An antibody Fv against an archaeal PqqD family protein

A glutamate on one helix of an archaeal PqqD family protein is the most closely surrounded residue of this site. In the starting complex with an antibody Fv, it meets two positive side chains, three hydrophobic ones and another glutamate. All structures and outcomes described here are computed rather than measured, and real binding may differ.

Target sequence: MDIFPVRRQVEWTILESGFIEITLDKKLSKIEERVARIVGAPMFVRRPMDEMNSALWLLMDGTRNVREIIEEMDAQFDETISPVDERVSNSIAMFVEIGLVSLTAMKDDYDWDIGPSVI

Starting Fv: VH: QVQLVQSGAEVKKPGASVKVSCKGSGYTFIFLVIHWVRQAPGQRLEWIGEIIPVIDITKYNQKFKGRVTLTVDISASTAYMELSSLRSEDTAVYYCARNGANFLQRLAIWGQGTLVTVSS VL: DVVMTQSPLSLPVTPGEPASISCRSSQSLLDYDGNNQLNWYLQKPGQSPQLLIYGASNRFSGVPDRFSGSGSGTDFTLKISRVEAEDVGVYYCMQYLQLPLTFGQGTKVEIK

Here is the predicted structure of the unmutated complex.
Amino acid sequence: MDIFPVRRQVEWTILESGFIEITLDKKLSKIEERVARIVGAPMFVRRPMDEMNSALWLLMDGTRNVREIIEEMDAQFDETISPVDERVSNSIAMFVEIGLVSLTAMKDDYDWDIGPSVI
Amino acid sequence: QVQLVQSGAEVKKPGASVKVSCKGSGYTFIFLVIHWVRQAPGQRLEWIGEIIPVIDITKYNQKFKGRVTLTVDISASTAYMELSSLRSEDTAVYYCARNGANFLQRLAIWGQGTLVTVSS
Amino acid sequence: DVVMTQSPLSLPVTPGEPASISCRSSQSLLDYDGNNQLNWYLQKPGQSPQLLIYGASNRFSGVPDRFSGSGSGTDFTLKISRVEAEDVGVYYCMQYLQLPLTFGQGTKVEIK
Repeated sequence: MDIFPVRRQVEWTILESGFIEITLDKKLSKIEERVARIVGAPMFVRRPMDEMNSALWLLMDGTRNVREIIEEMDAQFDETISPVDERVSNSIAMFVEIGLVSLTAMKDDYDWDIGPSVI
Repeated sequence: QVQLVQSGAEVKKPGASVKVSCKGSGYTFIFLVIHWVRQAPGQRLEWIGEIIPVIDITKYNQKFKGRVTLTVDISASTAYMELSSLRSEDTAVYYCARNGANFLQRLAIWGQGTLVTVSS
Repeated sequence: DVVMTQSPLSLPVTPGEPASISCRSSQSLLDYDGNNQLNWYLQKPGQSPQLLIYGASNRFSGVPDRFSGSGSGTDFTLKISRVEAEDVGVYYCMQYLQLPLTFGQGTKVEIK
């Protein structure tokens, strides 16, 4: 089965470390926004990624099926993410479940911007 | 509400085969490892094998290689374990289990178990 | 195969008191990321196993905080700070660093 993971249109940047950080809106109501501002709670969540998930994030650009992604991750990380097939598959599932990645049946089958945010 | 629902109990004669089903849910089903584990009466849990549906990769405990076949019907979100050439010592409760979203959460969600009795 | 050895195999307990279960592996369970690939499960009477602790020390969702795991490498411990009646059953450790996945013998916890 050919399944092509692709990043959804979300705000993300590349940190100085080279790792990825994603910014998510908390979707607060107007009342919750006012309370958050009063107590200083953030209205967005920043989620930095480790080295493995940063590399995986970049590979999910709609040009690679899951097998190809696993092969490139194995080549890049070797034994440090063994067993690579299970680790990468689990990570892709997480990205899909939390709404950061879409799955397509065909290469390049998306029409949104998948690039990093430019400040 | 994540559940794994297994097929019902089976009674088999030696030399027969049994096929146990494990129905899951959710569209991330295809990415998560599905494990099969058995527990004979009074014995410890014993891992049979696993399948990664999205890449159709199976890995087996060498003890069962040649007698066990793991498959998945992705459209039905159902995993299957077939064990052939049954012997009386294959009498056990057979469980399917899947990983959680965190990789370290191995065998996080378990089916209810399927009793397979092999008797002459 | 990695051999998993639990002790004790039978653990009668008085409600409200602490309990401790040991698990030892025949080789180190540390991966390259420094994670111990060891989980703890509870099988209550008549039920399927349920995950309690993953990665040696992390509680799974919904598991009460009286359960804690510790240890690294080859020696691991599950502790129950205050045993309750609902904690009876058989506790298993399992390693997943190498195939085949292997379980300990189980520790049967009973109220005495």

The prefixes H: and L: mark the antibody's heavy and light chains, and target residues have no prefix. Numbering is sequential along each chain, without an antibody scheme.

The glutamate is E86. It forms salt bridges with H:K59 and H:R106, touches H:V33, H:I52 and H:F103, and lies near the like charge of H:E50. Further along its helix, I92, A93 and V96 join the strand residue L103 in a hydrophobic surface under CDR-H1. CDR-H2 reaches V66, R67 and I70 on another helix, while CDR-L1 faces R87 and the loop bearing E79 and T80. Each round edits the running best, initially this Fv, and is compared with it.

1. The first round makes H:F103Q + L:D33N. The phenylalanine, in CDR-H3, rests against P83, E86 and R87, and the aspartate, in CDR-L1, forms a salt bridge with R87. Edited this way, the Fv is predicted to bind less strongly. The variant cannot be placed reliably on the target, so its contacts are unknown. Removing both a ring and a negative charge beside R87 is a plausible cause, though their effects cannot be separated. The starting Fv remains the running best.

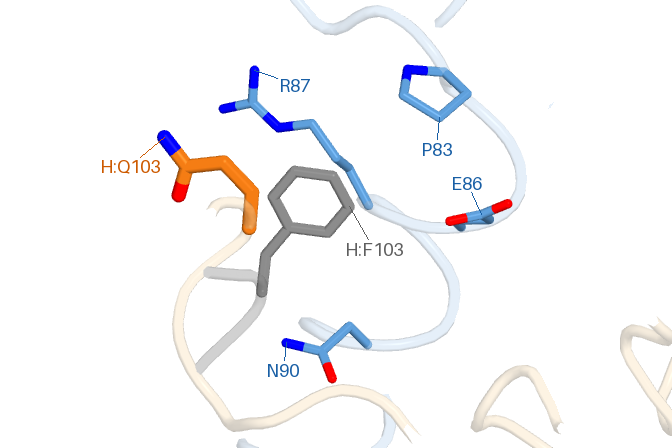
H:F103Q is shown with P83, E86, R87 and N90, with the old side chain gray, the new one orange and target residues blue. Throughout, dashed lines are the polar contacts of just the one model drawn; the text counts only contacts that most of the models share.

2. Next comes H:F31L + H:I52L. In CDR-H1, H:F31 lies against S89, I92, A93 and L103, while H:I52 in CDR-H2 touches D85 and E86. The prediction is a far better binder. H:L31 keeps the three hydrophobic partners and makes a backbone hydrogen bond to S89, and H:L52 now meets D85 and S89. Elsewhere H:I30 reaches M1, while H:Y27 leaves V96 and H:F103 leaves E86. A leucine in place of the larger ring may let the loop settle against the helix, but either substitution could supply the gain. Both are carried forward.

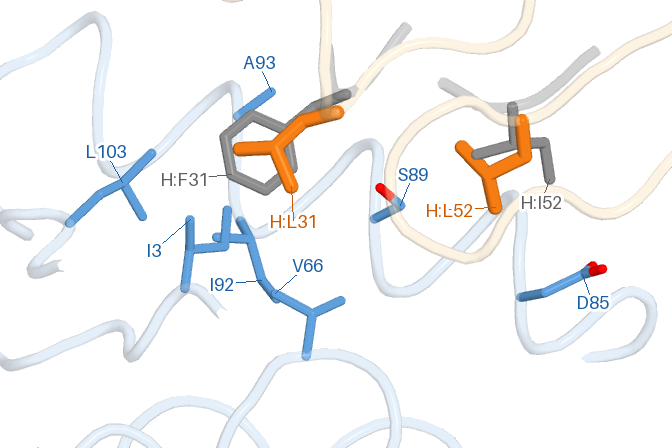
H:F31L + H:I52L is shown among target residues including D85, S89, I92, A93 and L103.

3. H:L31V + H:V33F shortens the leucine that engages S89, I92, A93 and L103, and enlarges a CDR-H1 valine that touches E86. This variant is expected to underperform the running best. H:V31 retains the hydrophobic contacts but lacks the hydrogen bond, and H:F33 spreads over D85 and E86. H:T28 gains packing along the helix, whereas H:I30 loses M1, H:L52 loses D85 and H:I55 loses I70. The missing bond and crowding by the new ring may both contribute. Neither substitution is kept.

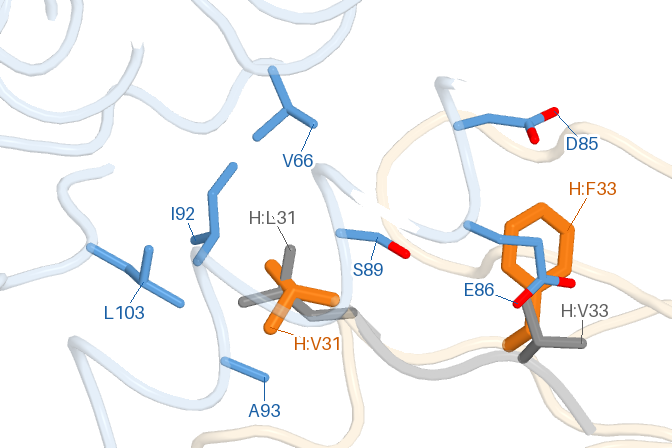
H:L31V + H:V33F appears with D85, E86, S89, I92, A93 and L103.

4. This round tries H:I57L + L:F60A. The isoleucine, in CDR-H2, only grazes D85, and the phenylalanine, in CDR-L2, has no lasting contact with the target. With these substitutions, the Fv is predicted to bind about as strongly as before. H:L57 sits more fully against D85, and L:A60 stays out of the interface. Extra hydrocarbon beside a charged residue apparently offers little. The running best is unchanged.

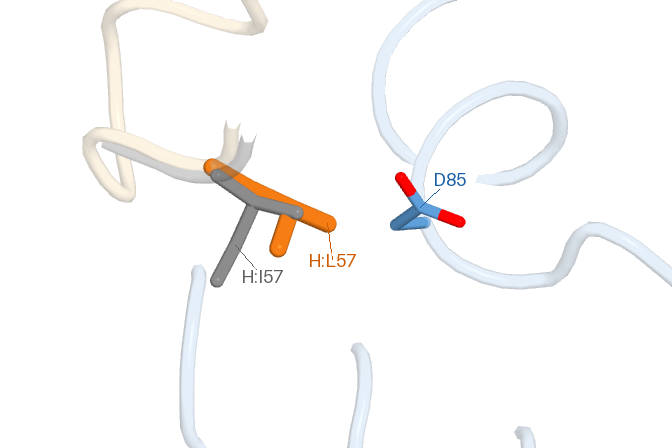
H:I57L is shown beside D85.

5. H:Y27I + H:G100S alters two heavy-chain loops. H:Y27 in CDR-H1 has no regular partner at this stage, and H:G100 in CDR-H3 makes a backbone hydrogen bond to N90. The result is modelled as a better binder. H:I27 packs against V96, and H:S100 preserves the bond to N90. The neighbouring H:T28 gains contact with A93 and V96 and a hydrogen bond to E97, although H:F103 loses P83. Closer seating of CDR-H1 is a likely reason, and serine might also restrain CDR-H3, being less flexible than glycine. The pair is carried forward.

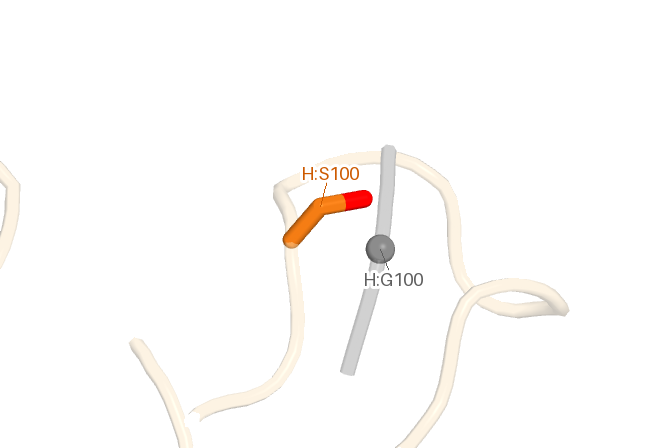
H:G100S is shown with no target residue near enough to be drawn.

6. The single substitution H:L31A leaves only a methyl group where leucine covers I92, A93 and L103 and bonds through its backbone to S89. The variant is predicted to fall far short of the running best. Alanine keeps the hydrogen bond and A93 but reaches neither I92 nor L103. CDR-H2 gains contacts with I3 and V66, and the framework residue H:I74 loses M1. Since the bond survives, the loss points to hydrophobic reach as a major contribution of this position. Leucine stays.

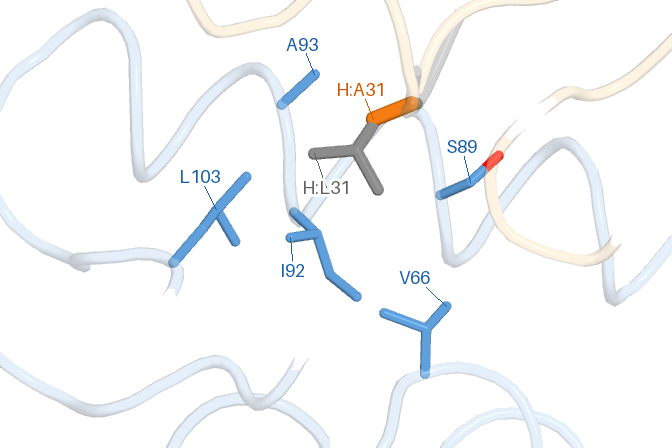
H:L31A is shown with V66, S89, I92, A93 and L103.

7. H:I30T + L:Y32K replaces a CDR-H1 isoleucine that touches I3 and a CDR-L1 tyrosine that, in the current complex, has no persistent partner. So edited, the Fv is expected to bind about equally well. H:T30 still touches I3, and L:K32 only brushes E79, forming no salt bridge. Threonine branches at the same carbon as isoleucine, which may be enough at this peripheral contact. The pair is not adopted.

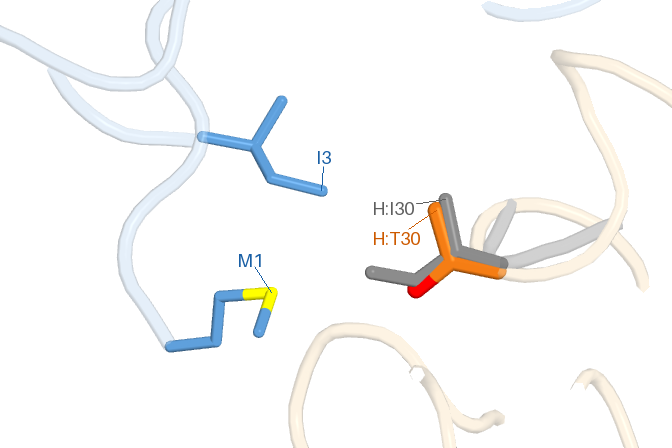
H:I30T appears beside M1 and I3.

8. Next is H:T28S + H:F103P. The threonine lies on A93, V96 and E97 and hydrogen-bonds to E97, while the phenylalanine covers E86, R87 and N90. The computed outcome is a far worse binder. H:S28 keeps only a glancing contact with E97, as does H:P103 with N90. H:I27 gains L103, but the backbone bonds from H:S100 and H:A101 to N90 disappear, along with the salt bridge from H:K59 to E86. Proline may distort CDR-H3, and serine lacks the methyl group that probably helps threonine pack. Both are set aside.

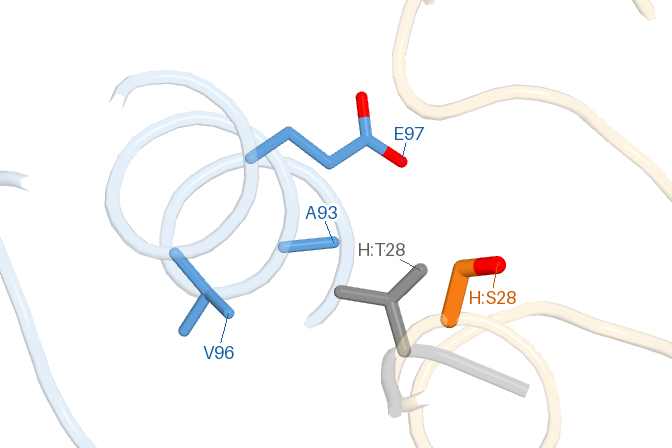
H:T28S is shown with A93, V96 and E97.

9. H:I55F is made alone. This CDR-H2 isoleucine touches R67, I70 and D85 and makes a backbone hydrogen bond to R67. The variant is predicted to trail the running best by a wide margin. The ring contacts V66, R67 and I70, but the hydrogen bond and the D85 contact are gone. Both side chains are hydrophobic, so shape is the likely difficulty: accommodating the ring may move the backbone out of bonding position. Isoleucine is retained.

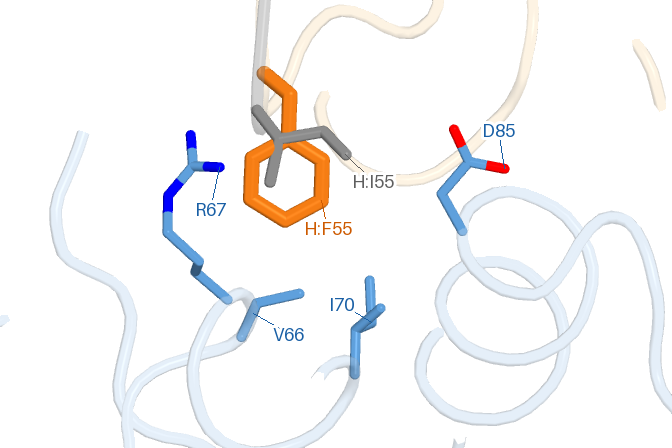
H:I55F is shown with V66, R67, I70 and D85.

10. H:T28F + L:Y32T replaces the threonine that engages A93, V96 and E97, together with the still unengaged light-chain tyrosine. With this pair, the Fv is expected to bind less strongly. H:F28 touches A93 and E97 but gives up V96 and the hydrogen bond, and L:T32 finds no partner. H:I27 gains L103, yet H:L31 loses I92 and L103, and H:I30 loses I3. These losses suggest that the bulky ring lifts part of CDR-H1 off the target. The running best stands.

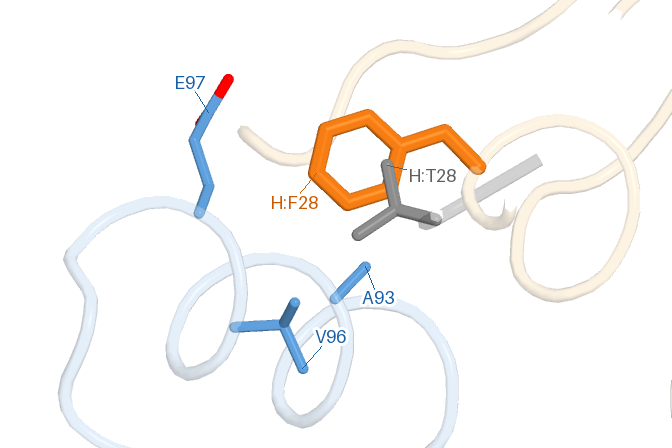
H:T28F appears with A93, V96 and E97.

11. L:D31H changes a CDR-L1 aspartate that forms a salt bridge with R87 in the starting complex but by now scarcely reaches it. The prediction is a better binder. Histidine rests on T80 and hydrogen-bonds to R87 and to S82, including the serine's backbone. H:V54 gains I3, and H:F103 exchanges N90 for P83. A ring that can pack as well as donate and accept hydrogen bonds seems to suit this polar loop better than a poorly placed charge. The substitution is carried forward.

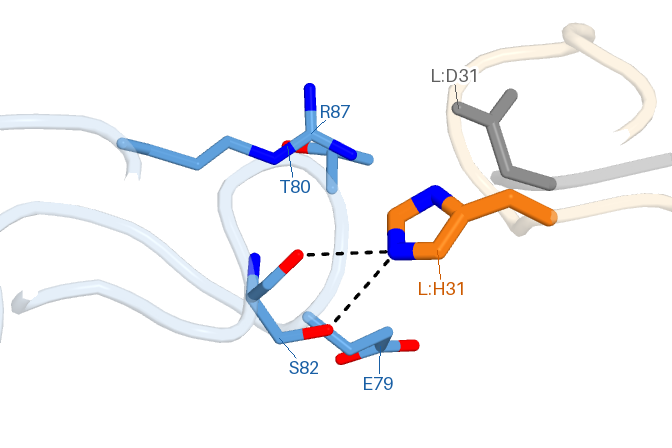
L:D31H is shown with E79, T80, S82 and R87.

12. Both substitutions of H:I55T + H:K59Y fall in CDR-H2. H:I55 touches R67 and I70 and has its backbone bond to R67, while H:K59 forms salt bridges with D85 and E86. The variant is modelled as underperforming the running best. H:T55 merely skims R67 and I70, and H:Y59 hardly reaches D85. L:H31 also loses T80 and a bond to S82, and H:F103 shifts from P83 back to N90. Lost packing, hydrogen bonding and charge pairing probably share the cost. Neither substitution is kept.

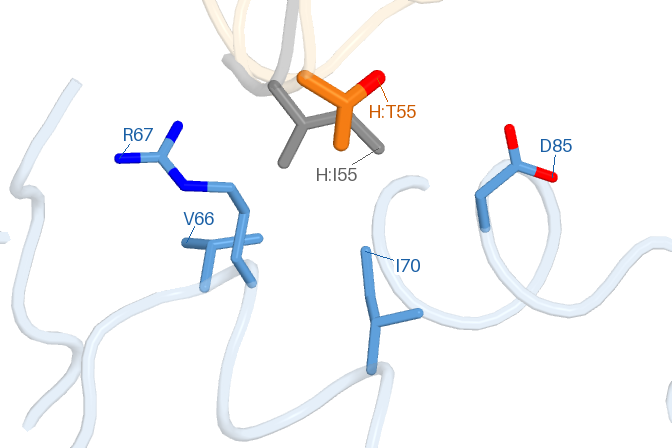
H:I55T appears with V66, R67, I70 and D85.

13. H:V54L + L:Y32R alters a CDR-H2 valine lying against I3 and V66, and the tyrosine, which now rests on E79 and T80. Edited this way, the Fv is predicted to bind less strongly. H:L54 keeps both partners, while L:R32 touches only E79, without a salt bridge. H:I55 loses I70 and H:I57 gains D85. The longer leucine may nudge its loop, or the loss of T80 may matter, but the contacts do not settle the cause. The pair is dropped.

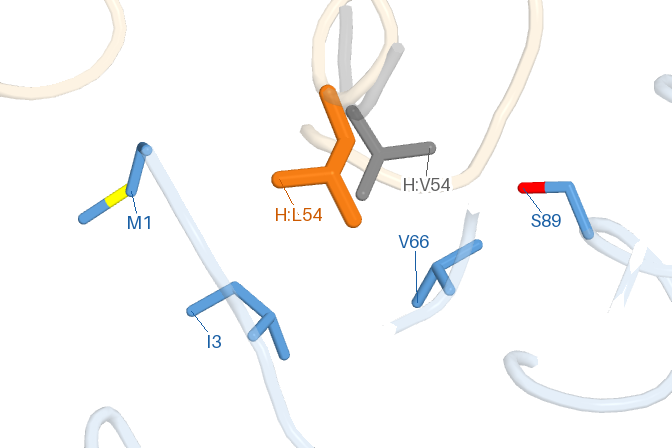
H:V54L is shown with M1, I3, V66 and S89.

14. H:L31R + H:I55F replaces the leucine on I92, A93 and L103 and the isoleucine on R67 and I70, which make backbone bonds to S89 and R67 respectively. The computed result is a far worse binder. No dependable arrangement of the complex emerges, so new contacts cannot be assigned. H:I55F is unfavourable alone in round 9. A charge on the hydrophobic surface is probably costly too, although this round cannot show it separately. The running best is unchanged.

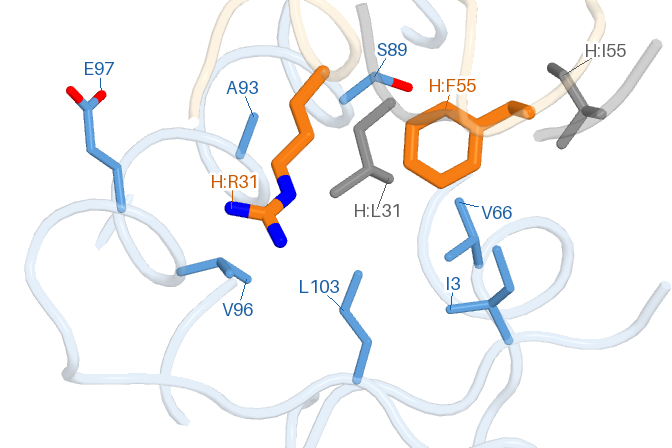
H:L31R + H:I55F is shown among target residues including V66, S89, A93, V96 and L103.

The best design overall is that of round 11, which differs from the start by H:Y27I + H:F31L + H:I52L + H:G100S + L:D31H. It is predicted to bind far better than the starting Fv, and its interface is modelled with confidence.

Final Fv: VH: QVQLVQSGAEVKKPGASVKVSCKGSGITFILLVIHWVRQAPGQRLEWIGEILPVIDITKYNQKFKGRVTLTVDISASTAYMELSSLRSEDTAVYYCARNSANFLQRLAIWGQGTLVTVSS VL: DVVMTQSPLSLPVTPGEPASISCRSSQSLLHYDGNNQLNWYLQKPGQSPQLLIYGASNRFSGVPDRFSGSGSGTDFTLKISRVEAEDVGVYYCMQYLQLPLTFGQGTKVEIK

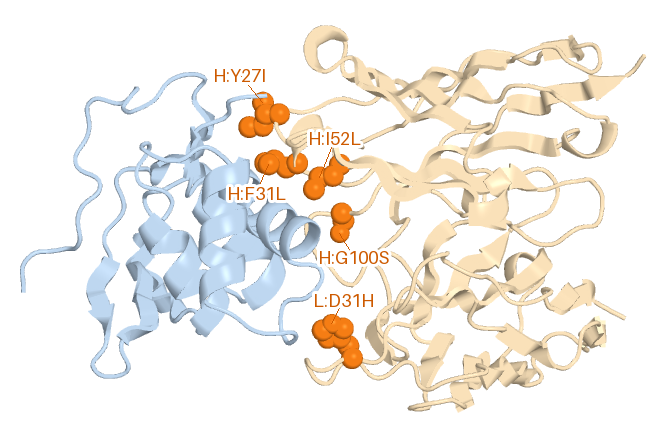
The whole final complex is shown with the target pale blue, the Fv pale orange and the side chains that differ from the start as orange spheres.

Against this target, the predictions favour medium-sized aliphatic side chains at two positions: H:L31 on I92, A93 and L103, and H:I55 on R67 and I70. Each combines packing with a backbone hydrogen bond. At the loop bearing T80 and S82, they favour the polar ring of L:H31 over aspartate. These three preferences are the best supported, because single substitutions isolate them.

Paired substitutions suggest the rest. The helix appears to suit H:I27 against V96, the small hydrogen-bonding H:T28 beside E97, H:L52 beside D85 and S89, and a CDR-H3 that presents the aromatic H:F103 while H:S100 and H:A101 bond to N90. The favoured design also keeps complementary charges, with H:K59 at D85 and E86, H:R106 at E86 and L:D33 at R87. H:I30, H:I57 and L:F60 appear to tolerate the replacements tried.

The predictions argue against shortening H:L31 or putting a bulky ring in place of H:I55. With less certainty, they also disfavour a charge in place of H:L31, a small polar residue for H:I55, a smaller or much larger one for H:T28, added bulk at H:V33 or H:V54, and loss of the H:F103 ring or the salt bridges.